The binder covers a methionine-rich patch of loops, strands and a short helix, flanked by arginines, on a 4-fold beta flower domain-containing protein from Bacteria division WOR-3. It is a 92-residue minibinder that meets this surface mainly through its third and fourth helices.

Target sequence: MTGDLPIYDKFGTAQYRLCDLVFYDYQGKPRGFLVGEAVYDIRGQHRGFYKSYVMRDRMGMVIGFAEGARIEGMTLPLVNIPSVPYRNLPAPEPPPDCNHKDCREGPPKWSMMPLGNMLVL

Starting binder: QPLSKPLLRRLYDVLYYFYEEMDEAVEAGDDEGAERVRRRLVRALRRQRRGATEEERFKYDYLIYMAEEADLEDLAELMEEYILFFKAVINA

Structure prediction before any mutation:
Amino acid sequence: MTGDLPIYDKFGTAQYRLCDLVFYDYQGKPRGFLVGEAVYDIRGQHRGFYKSYVMRDRMGMVIGFAEGARIEGMTLPLVNIPSVPYRNLPAPEPPPDCNHKDCREGPPKWSMMPLGNMLVL
Amino acid sequence: QPLSKPLLRRLYDVLYYFYEEMDEAVEAGDDEGAERVRRRLVRALRRQRRGATEEERFKYDYLIYMAEEADLEDLAELMEEYILFFKAVINA
């Protein structure tokens, strides 16, 4: 319960929860990993970045945010605070090729990819 | 607002047209060939953008940014990701 950080999409809807360097969905299923500032899906594919409460796609455009995010040039939506799942399912270890990558900061615009699709493609 | 299916079809078609050639060039380490495909992709996107509505132009601008700014290996992967994403939305 404590330590879950909701990640909201451009409509203010939470799609993932960051807990102990793992991104979970709202059914408690692990969907990705945070390695430094790099975000990988469960298969080890690099999908973007997370830094300073902002999720970015691989081109550095904003795809999601956590409470506390500030992005010059963007107005973030009001959020719908979700109920958290009772338990998380066990997360596997990140695949061995998931290396740190420095966050790419692109223009202050929303990604074409919806946040909900980021970790389940 | 959801993207229109006709727009998504056009975006899918342009990426799909260039994807195999890009992927083959990148896998072969043919940097000159991959750069030629990148330039052709950007030109095709810009041609379509000229005829696009204001709403549609934002989507073309994203793909042009992607095509111009991604490293060649990343670009091939990103093209595949968007091809799959557009296909999934079109068929939904």
């Amino acid at each position: 319960m404590t330590g879950d950080l909701p990640i909201y999409d451009k409509f203010g809807t939470a799609q993932y929860r960051l807990c102990d360097l793992v991104f979970y969905d709202y059914q408690g299923k692990p969907r990705g990993f945070l390695v430094g500032e790099a975000v990988y899906d469960i298969r080890g594919q690099h999908r973007g970045f997370y830094k300073s409460y902002v999720m970015r796609d691989r081109m550095g455009m904003v795809i999601g945010f956590a409470e506390g995010a500030r992005i010059e040039g963007m107005t973030l939506p009001l959020v719908n605070i979700p109920s958290v799942p009772y338990r998380n399912l066990p997360a596997p270890e990140p695949p061995p090729d998931c290396n740190h990558k420095d966050c790419r900061e692109g223009p202050p615009k929303w990604s074409m990819m919806p946040l909900g699709n980021m970790l389940v493609l | 607002q959801p993207l229109s299916k006709p727009l998504l079809r056009r975006l899918y078609d342009v990426l799909y047209y260039f994807y195999e050639e890009m992927d083959e060039a990148v896998e072969a380490g043919d940097d000159e060939g991959a750069e030629r495909v990148r330039r052709r992709l950007v030109r095709a996107l810009r041609r379509q953008r000229r005829g696009a509505t204001e709403e549609e132009r934002f989507k073309y601008d994203y793909l042009i940014y992607m095509a111009e700014e991604a490293d060649l290996e990343d670009l091939a992967e990103l093209m595949e990701e968007y091809i799959l994403f557009f296909k999934a939305v079109i068929n939904a």

All structures and outcomes here come from prediction, not from an assay. Each design mutates the running best, initially the starting binder, and is compared with it.

Status of Met66Leu+Asp74Tyr: predicted affinity greatly diminished versus the running best. Before mutation, Met66 in helix 3 rests against the target's Met59, and Asp74 in helix 4 forms a salt bridge with the target's Arg58. The mutant cannot be placed reliably on the target. Losing a flexible side chain or the charge pair could be responsible, but the two are not separated.

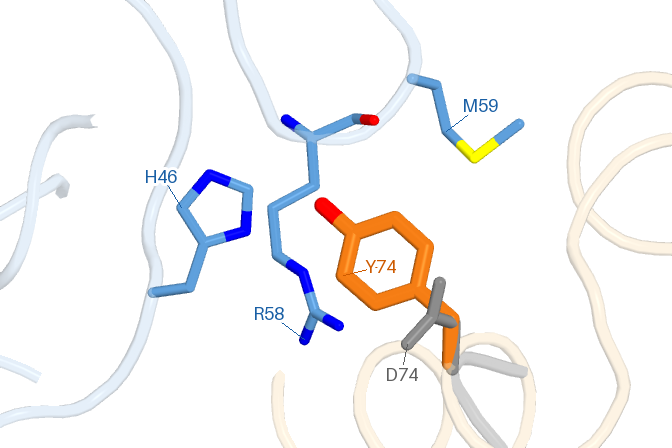
Asp74Tyr, laid onto the earlier design's pose near target His46, Arg58 and Met59, with the old side chain gray, the new one orange and target residues blue. Throughout, dashed lines are the polar contacts of just the one model drawn; some don't hold up in repeat predictions, and the text doesn't count them.

Tyr65Arg likely strongly disfavors complex formation. Tyr65, in helix 3, lies against the target's Met59, Met61 and Pro107 and hydrogen-bonds to the Met59 backbone. With arginine, no trustworthy bound arrangement emerges. A charged, flexible chain is probably a poor substitute for a ring among these nonpolar neighbors.

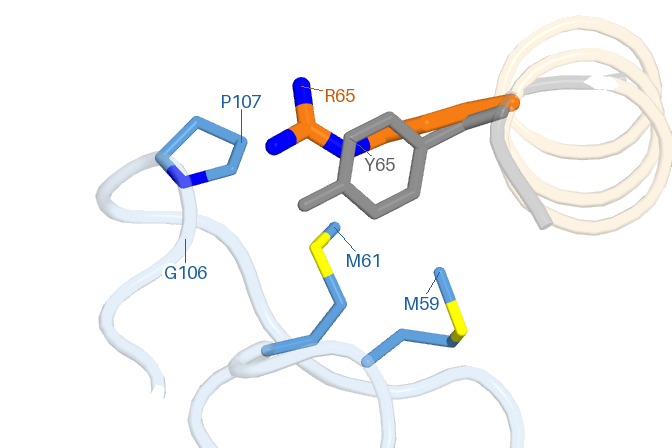
Tyr65Arg with target Met59, Met61, Gly106 and Pro107.

For Leu63Trp, predicted binding to the target is lower. Both side chains contact the target's Met112 from helix 3, so the added bulk finds no new partner. Binder Tyr62 gains a hydrogen bond to target Ser111, while binder Tyr65 loses its backbone hydrogen bond, suggesting that tryptophan disturbs the seating of the helix.

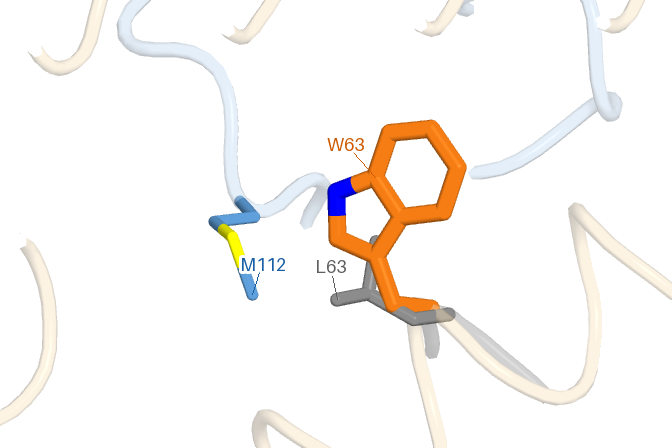
Leu63Trp with target Met112.

Status of Glu81Leu: predicted affinity improved over the running best. This helix 4 position trades salt bridges with the target's Arg47 and Arg58 for nonpolar contact with its Met113. Binder Phe85 now reaches target Leu121 and binder Tyr62 sits closer against target Asp57, although the Tyr65 hydrogen bond disappears. Covering hydrophobic surface appears to be worth more here than pairing charges. This design becomes the running best.

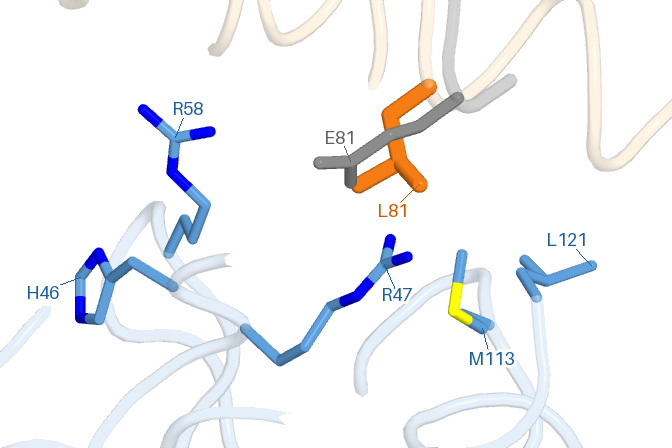
Glu81Leu with target Arg47, Arg58, Met113 and Leu121.

Leu78Val+Phe85Thr likely strongly disfavors complex formation. Both helix 4 side chains shrink. Position 78 keeps the target's Met59 but loses Arg58, and position 85 keeps Met113 but loses Pro114, Asn117 and Leu121. Binder Leu81 and Tyr82 also shed contacts, and hydrogen bonds gained in helix 3 do not compensate. Short, beta-branched residues probably underfill this face and suit a helix less well, though neither mutation can be blamed individually.

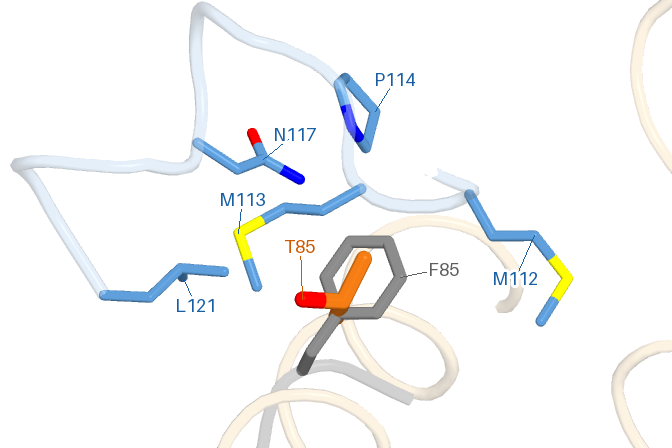
Phe85Thr with target Met113, Pro114, Asn117 and Leu121.

For Lys59Asn, predicted binding to the target is higher. Lysine and asparagine both touch the target's Met112 from helix 3, and the only other change is that binder Tyr62 eases away from target Asp57. The contacts do not explain the gain, although removing a positive charge beside a nonpolar residue may help. The running best now carries Lys59Asn+Glu81Leu.

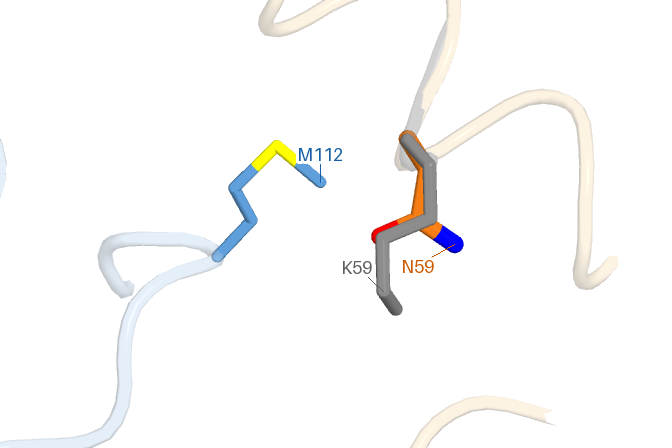
Lys59Asn with target Met112.

Status of Ala70Leu: predicted affinity diminished versus the running best. In the loop between helices 3 and 4, leucine meets only the target's Met59, as alanine does. Elsewhere, binder Leu3 gains contact with target Met112, and binder Tyr62 with target Met59 and Ser111. These shifts suggest that the larger residue nudges the binder into a less favorable fit.

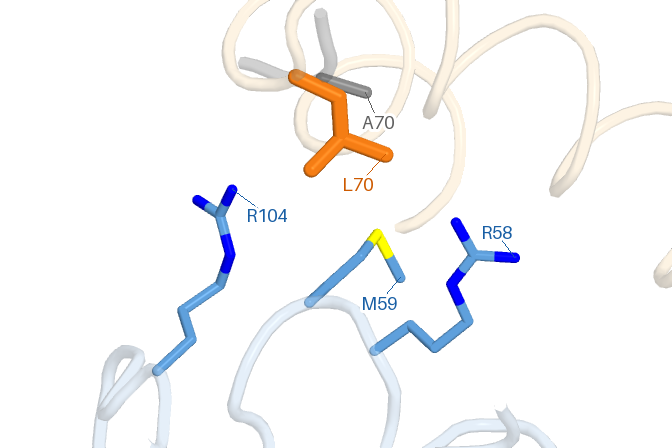
Ala70Leu with target Arg58, Met59 and Arg104.

Leu11Ala likely leaves complex formation essentially unaffected. Leu11, in helix 1, only grazes the target's Met112, and alanine makes no lasting contact. Binder Tyr62 regains its fit against target Asp57, while binder Leu78 loses target Met59. The position seems peripheral, and the mutation is not kept.

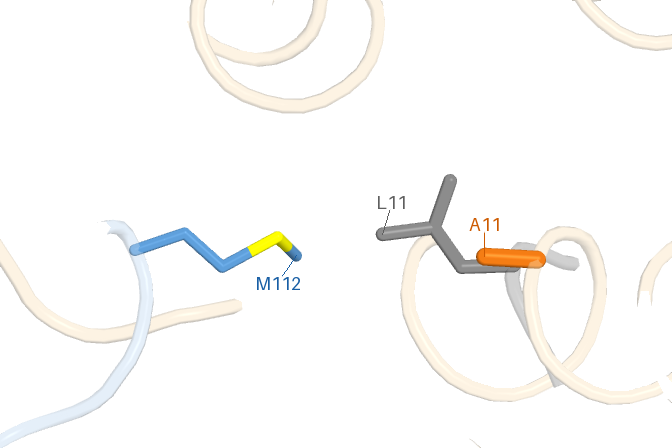
Leu11Ala with target Met112.

For Leu3Asn, predicted binding to the target is steady. This residue in the N-terminal loop gives up a marginal contact with the target's Met112. The shifts at binder Tyr62 and Leu78 recur, and the salt bridge from binder Asp74 to target Arg58 drops out, hinting that this bridge is not essential. The running best is unchanged.

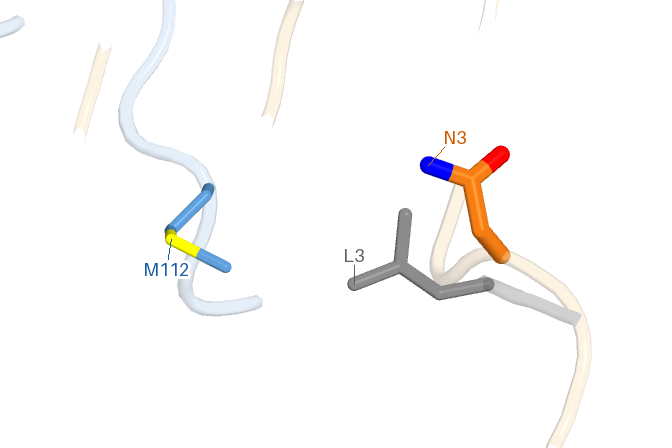
Leu3Asn with target Met112.

Status of Tyr62Arg+Tyr65Ile: predicted affinity greatly diminished versus the running best. Tyr62 hydrogen-bonds to the target's Asp57 and leans on its Met61 and Met112, while Tyr65 covers its Met59, Met61 and Pro107. Without these rings, the model finds no dependable placement. They plausibly anchor helix 3, but their separate contributions are unresolved here.

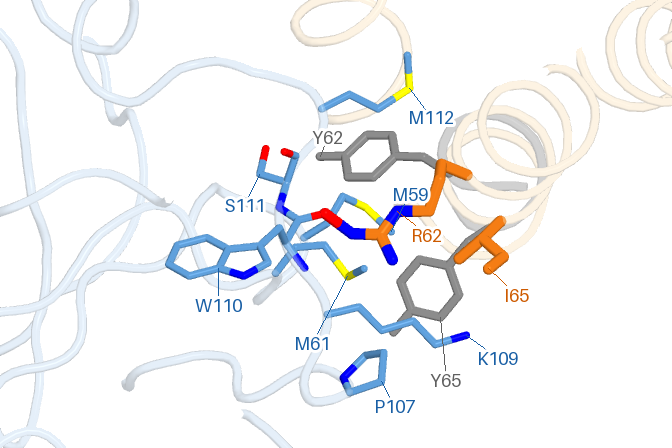
Tyr62Arg+Tyr65Ile with target Met59, Met61, Pro107 and Met112.

Ala70Trp likely strongly disfavors complex formation. Tryptophan reaches beyond the target's Met59 to Arg58 and Arg104, and binder Leu3 and Tyr62 shift as they do with Ala70Leu. Meanwhile binder Leu81 loses target Leu121, and binder Tyr82 loses target Met112. The penalty grows with size, suggesting that bulk in this loop pries helix 4 from its seat.

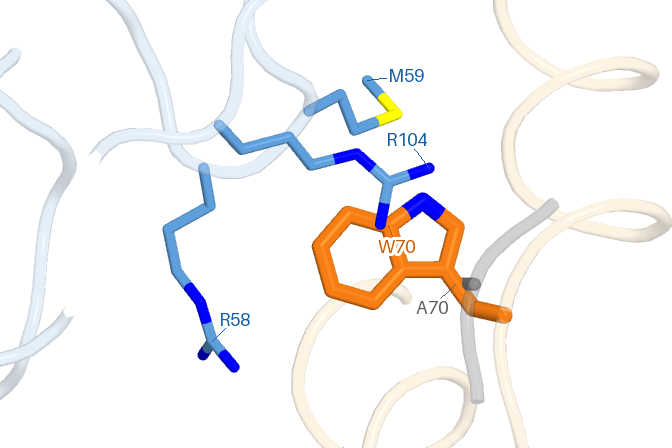
Ala70Trp with target Arg58, Met59 and Arg104.

For Leu81Glu, predicted binding to the target is lower. This reversion restores a salt bridge with the target's Arg47 and keeps leucine's contacts with target Met113 and Leu121. The bridge probably fails to repay the cost of stripping water from a carboxylate beside nonpolar residues, consistent with the earlier gain from leucine.

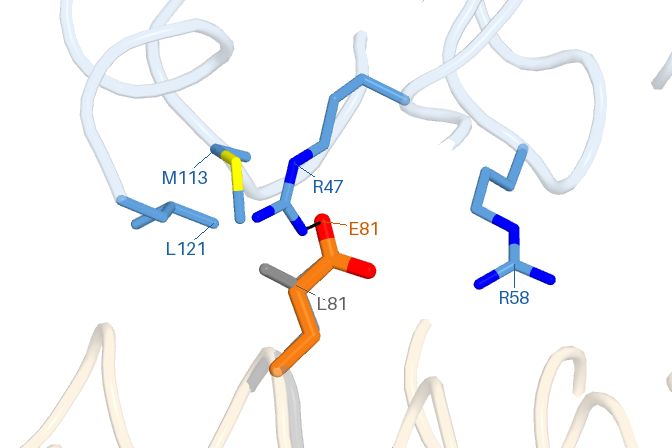
Leu81Glu with target Arg47, Arg58, Met113 and Leu121.

Status of Leu78His+Phe85Tyr: predicted affinity diminished versus the running best. Both positions keep their target partners, Arg58 and Met59 for histidine, and Met113, Pro114, Asn117 and Leu121 for tyrosine. However, binder Asp74 loses its salt bridge and binder Leu81 loses target Leu121. Added polarity may suit this largely hydrophobic face poorly, though either mutation could be the cause.

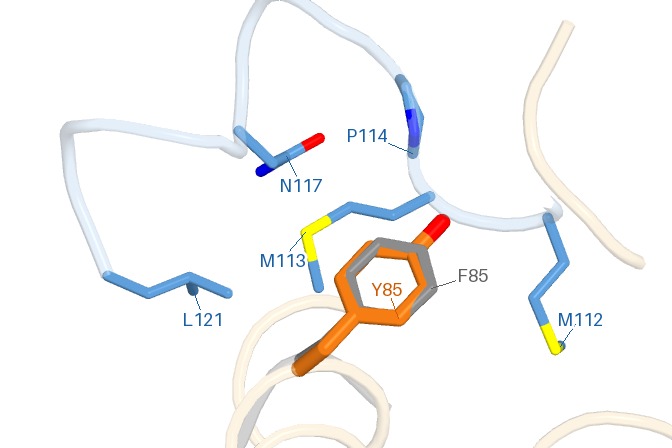
Phe85Tyr with target Met113, Pro114, Asn117 and Leu121.

Tyr65Phe+Leu81Phe likely disfavors complex formation. Phe65 retains tyrosine's contacts with the target's Met59, Met61 and Pro107, while Phe81 adds target Arg47 to Met113 and Leu121. No contact is lost that would explain the decline. The missing hydroxyl at 65 and the extra bulk at 81 both remain candidates.

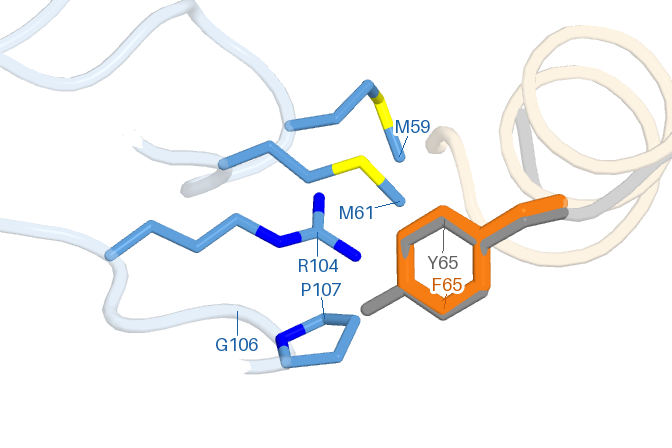
Tyr65Phe with target Met59, Met61 and Pro107.

For Ala88Gly, predicted binding to the target is steady. Ala88, late in helix 4, just brushes the target's Leu121. Glycine gives up that contact and nothing else moves, so the methyl group seems to add little. The mutation is not carried forward.

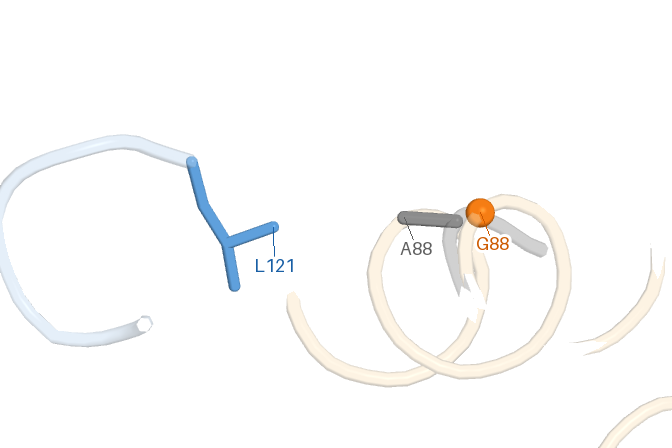
Ala88Gly with target Leu121.

Status of Gln1Ser+Leu8Ala: predicted affinity improved over the running best. The N-terminal Gln1 only skims the target's Lys10 and Phe11, and serine has no persistent partner. Position 8, in helix 1, makes no consistent target contact before or after. Binder Tyr62 settles against target Asp57 again, but it also does so in neutral designs, leaving the gain unexplained. Both mutations are kept.

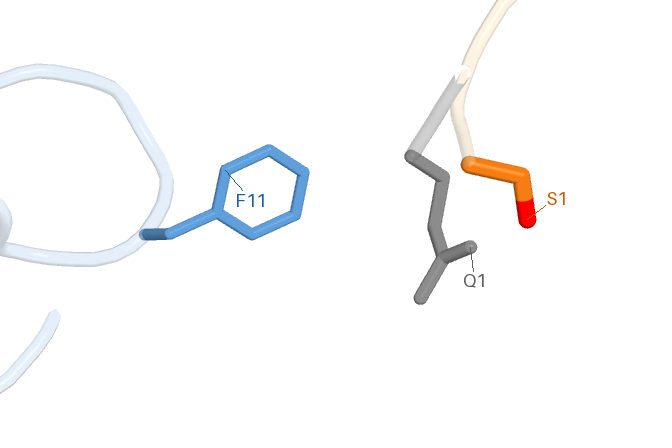
Gln1Ser with target Phe11.

The best design overall carries Gln1Ser+Leu8Ala+Lys59Asn+Glu81Leu. Its interface is modelled with confidence, and its predicted binding is far better than that of the starting binder.

Final binder: SPLSKPLARRLYDVLYYFYEEMDEAVEAGDDEGAERVRRRLVRALRRQRRGATEEERFNYDYLIYMAEEADLEDLAELMELYILFFKAVINA

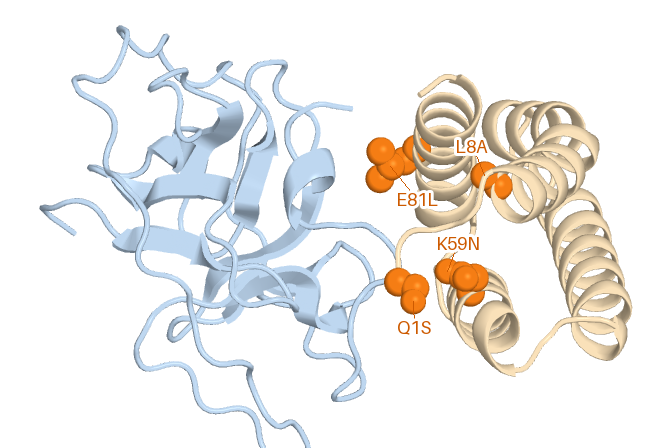
The final complex, with the target pale blue, the binder pale orange and side chains that differ from the start as orange spheres.

Against this target, the predictions favor close-fitting, mostly nonpolar coverage of its Met59, Met61, Met112 and Met113. On binder helix 3, they favor tyrosines at 62 and 65, the former hydrogen-bonded to target Asp57, with asparagine over lysine at 59 and leucine over tryptophan at 63. On helix 4, they favor leucine at 81 and keeping Leu78 and Phe85, though the last two are only mutated together. Binder Phe58, Met66, Tyr82 and Phe86 complete the nonpolar face, and binder Asp74 and Glu77 pair with target Arg58, but none of these is tested alone. Binder positions 3, 11 and 88 tolerate change.

The predictions disfavor anything bulky in place of binder Ala70, arginine at 65, glutamate at 81, and making 78 and 85 jointly smaller or more polar. An extra contact or salt bridge is not enough when the side chain seems too large or too polar for its surroundings.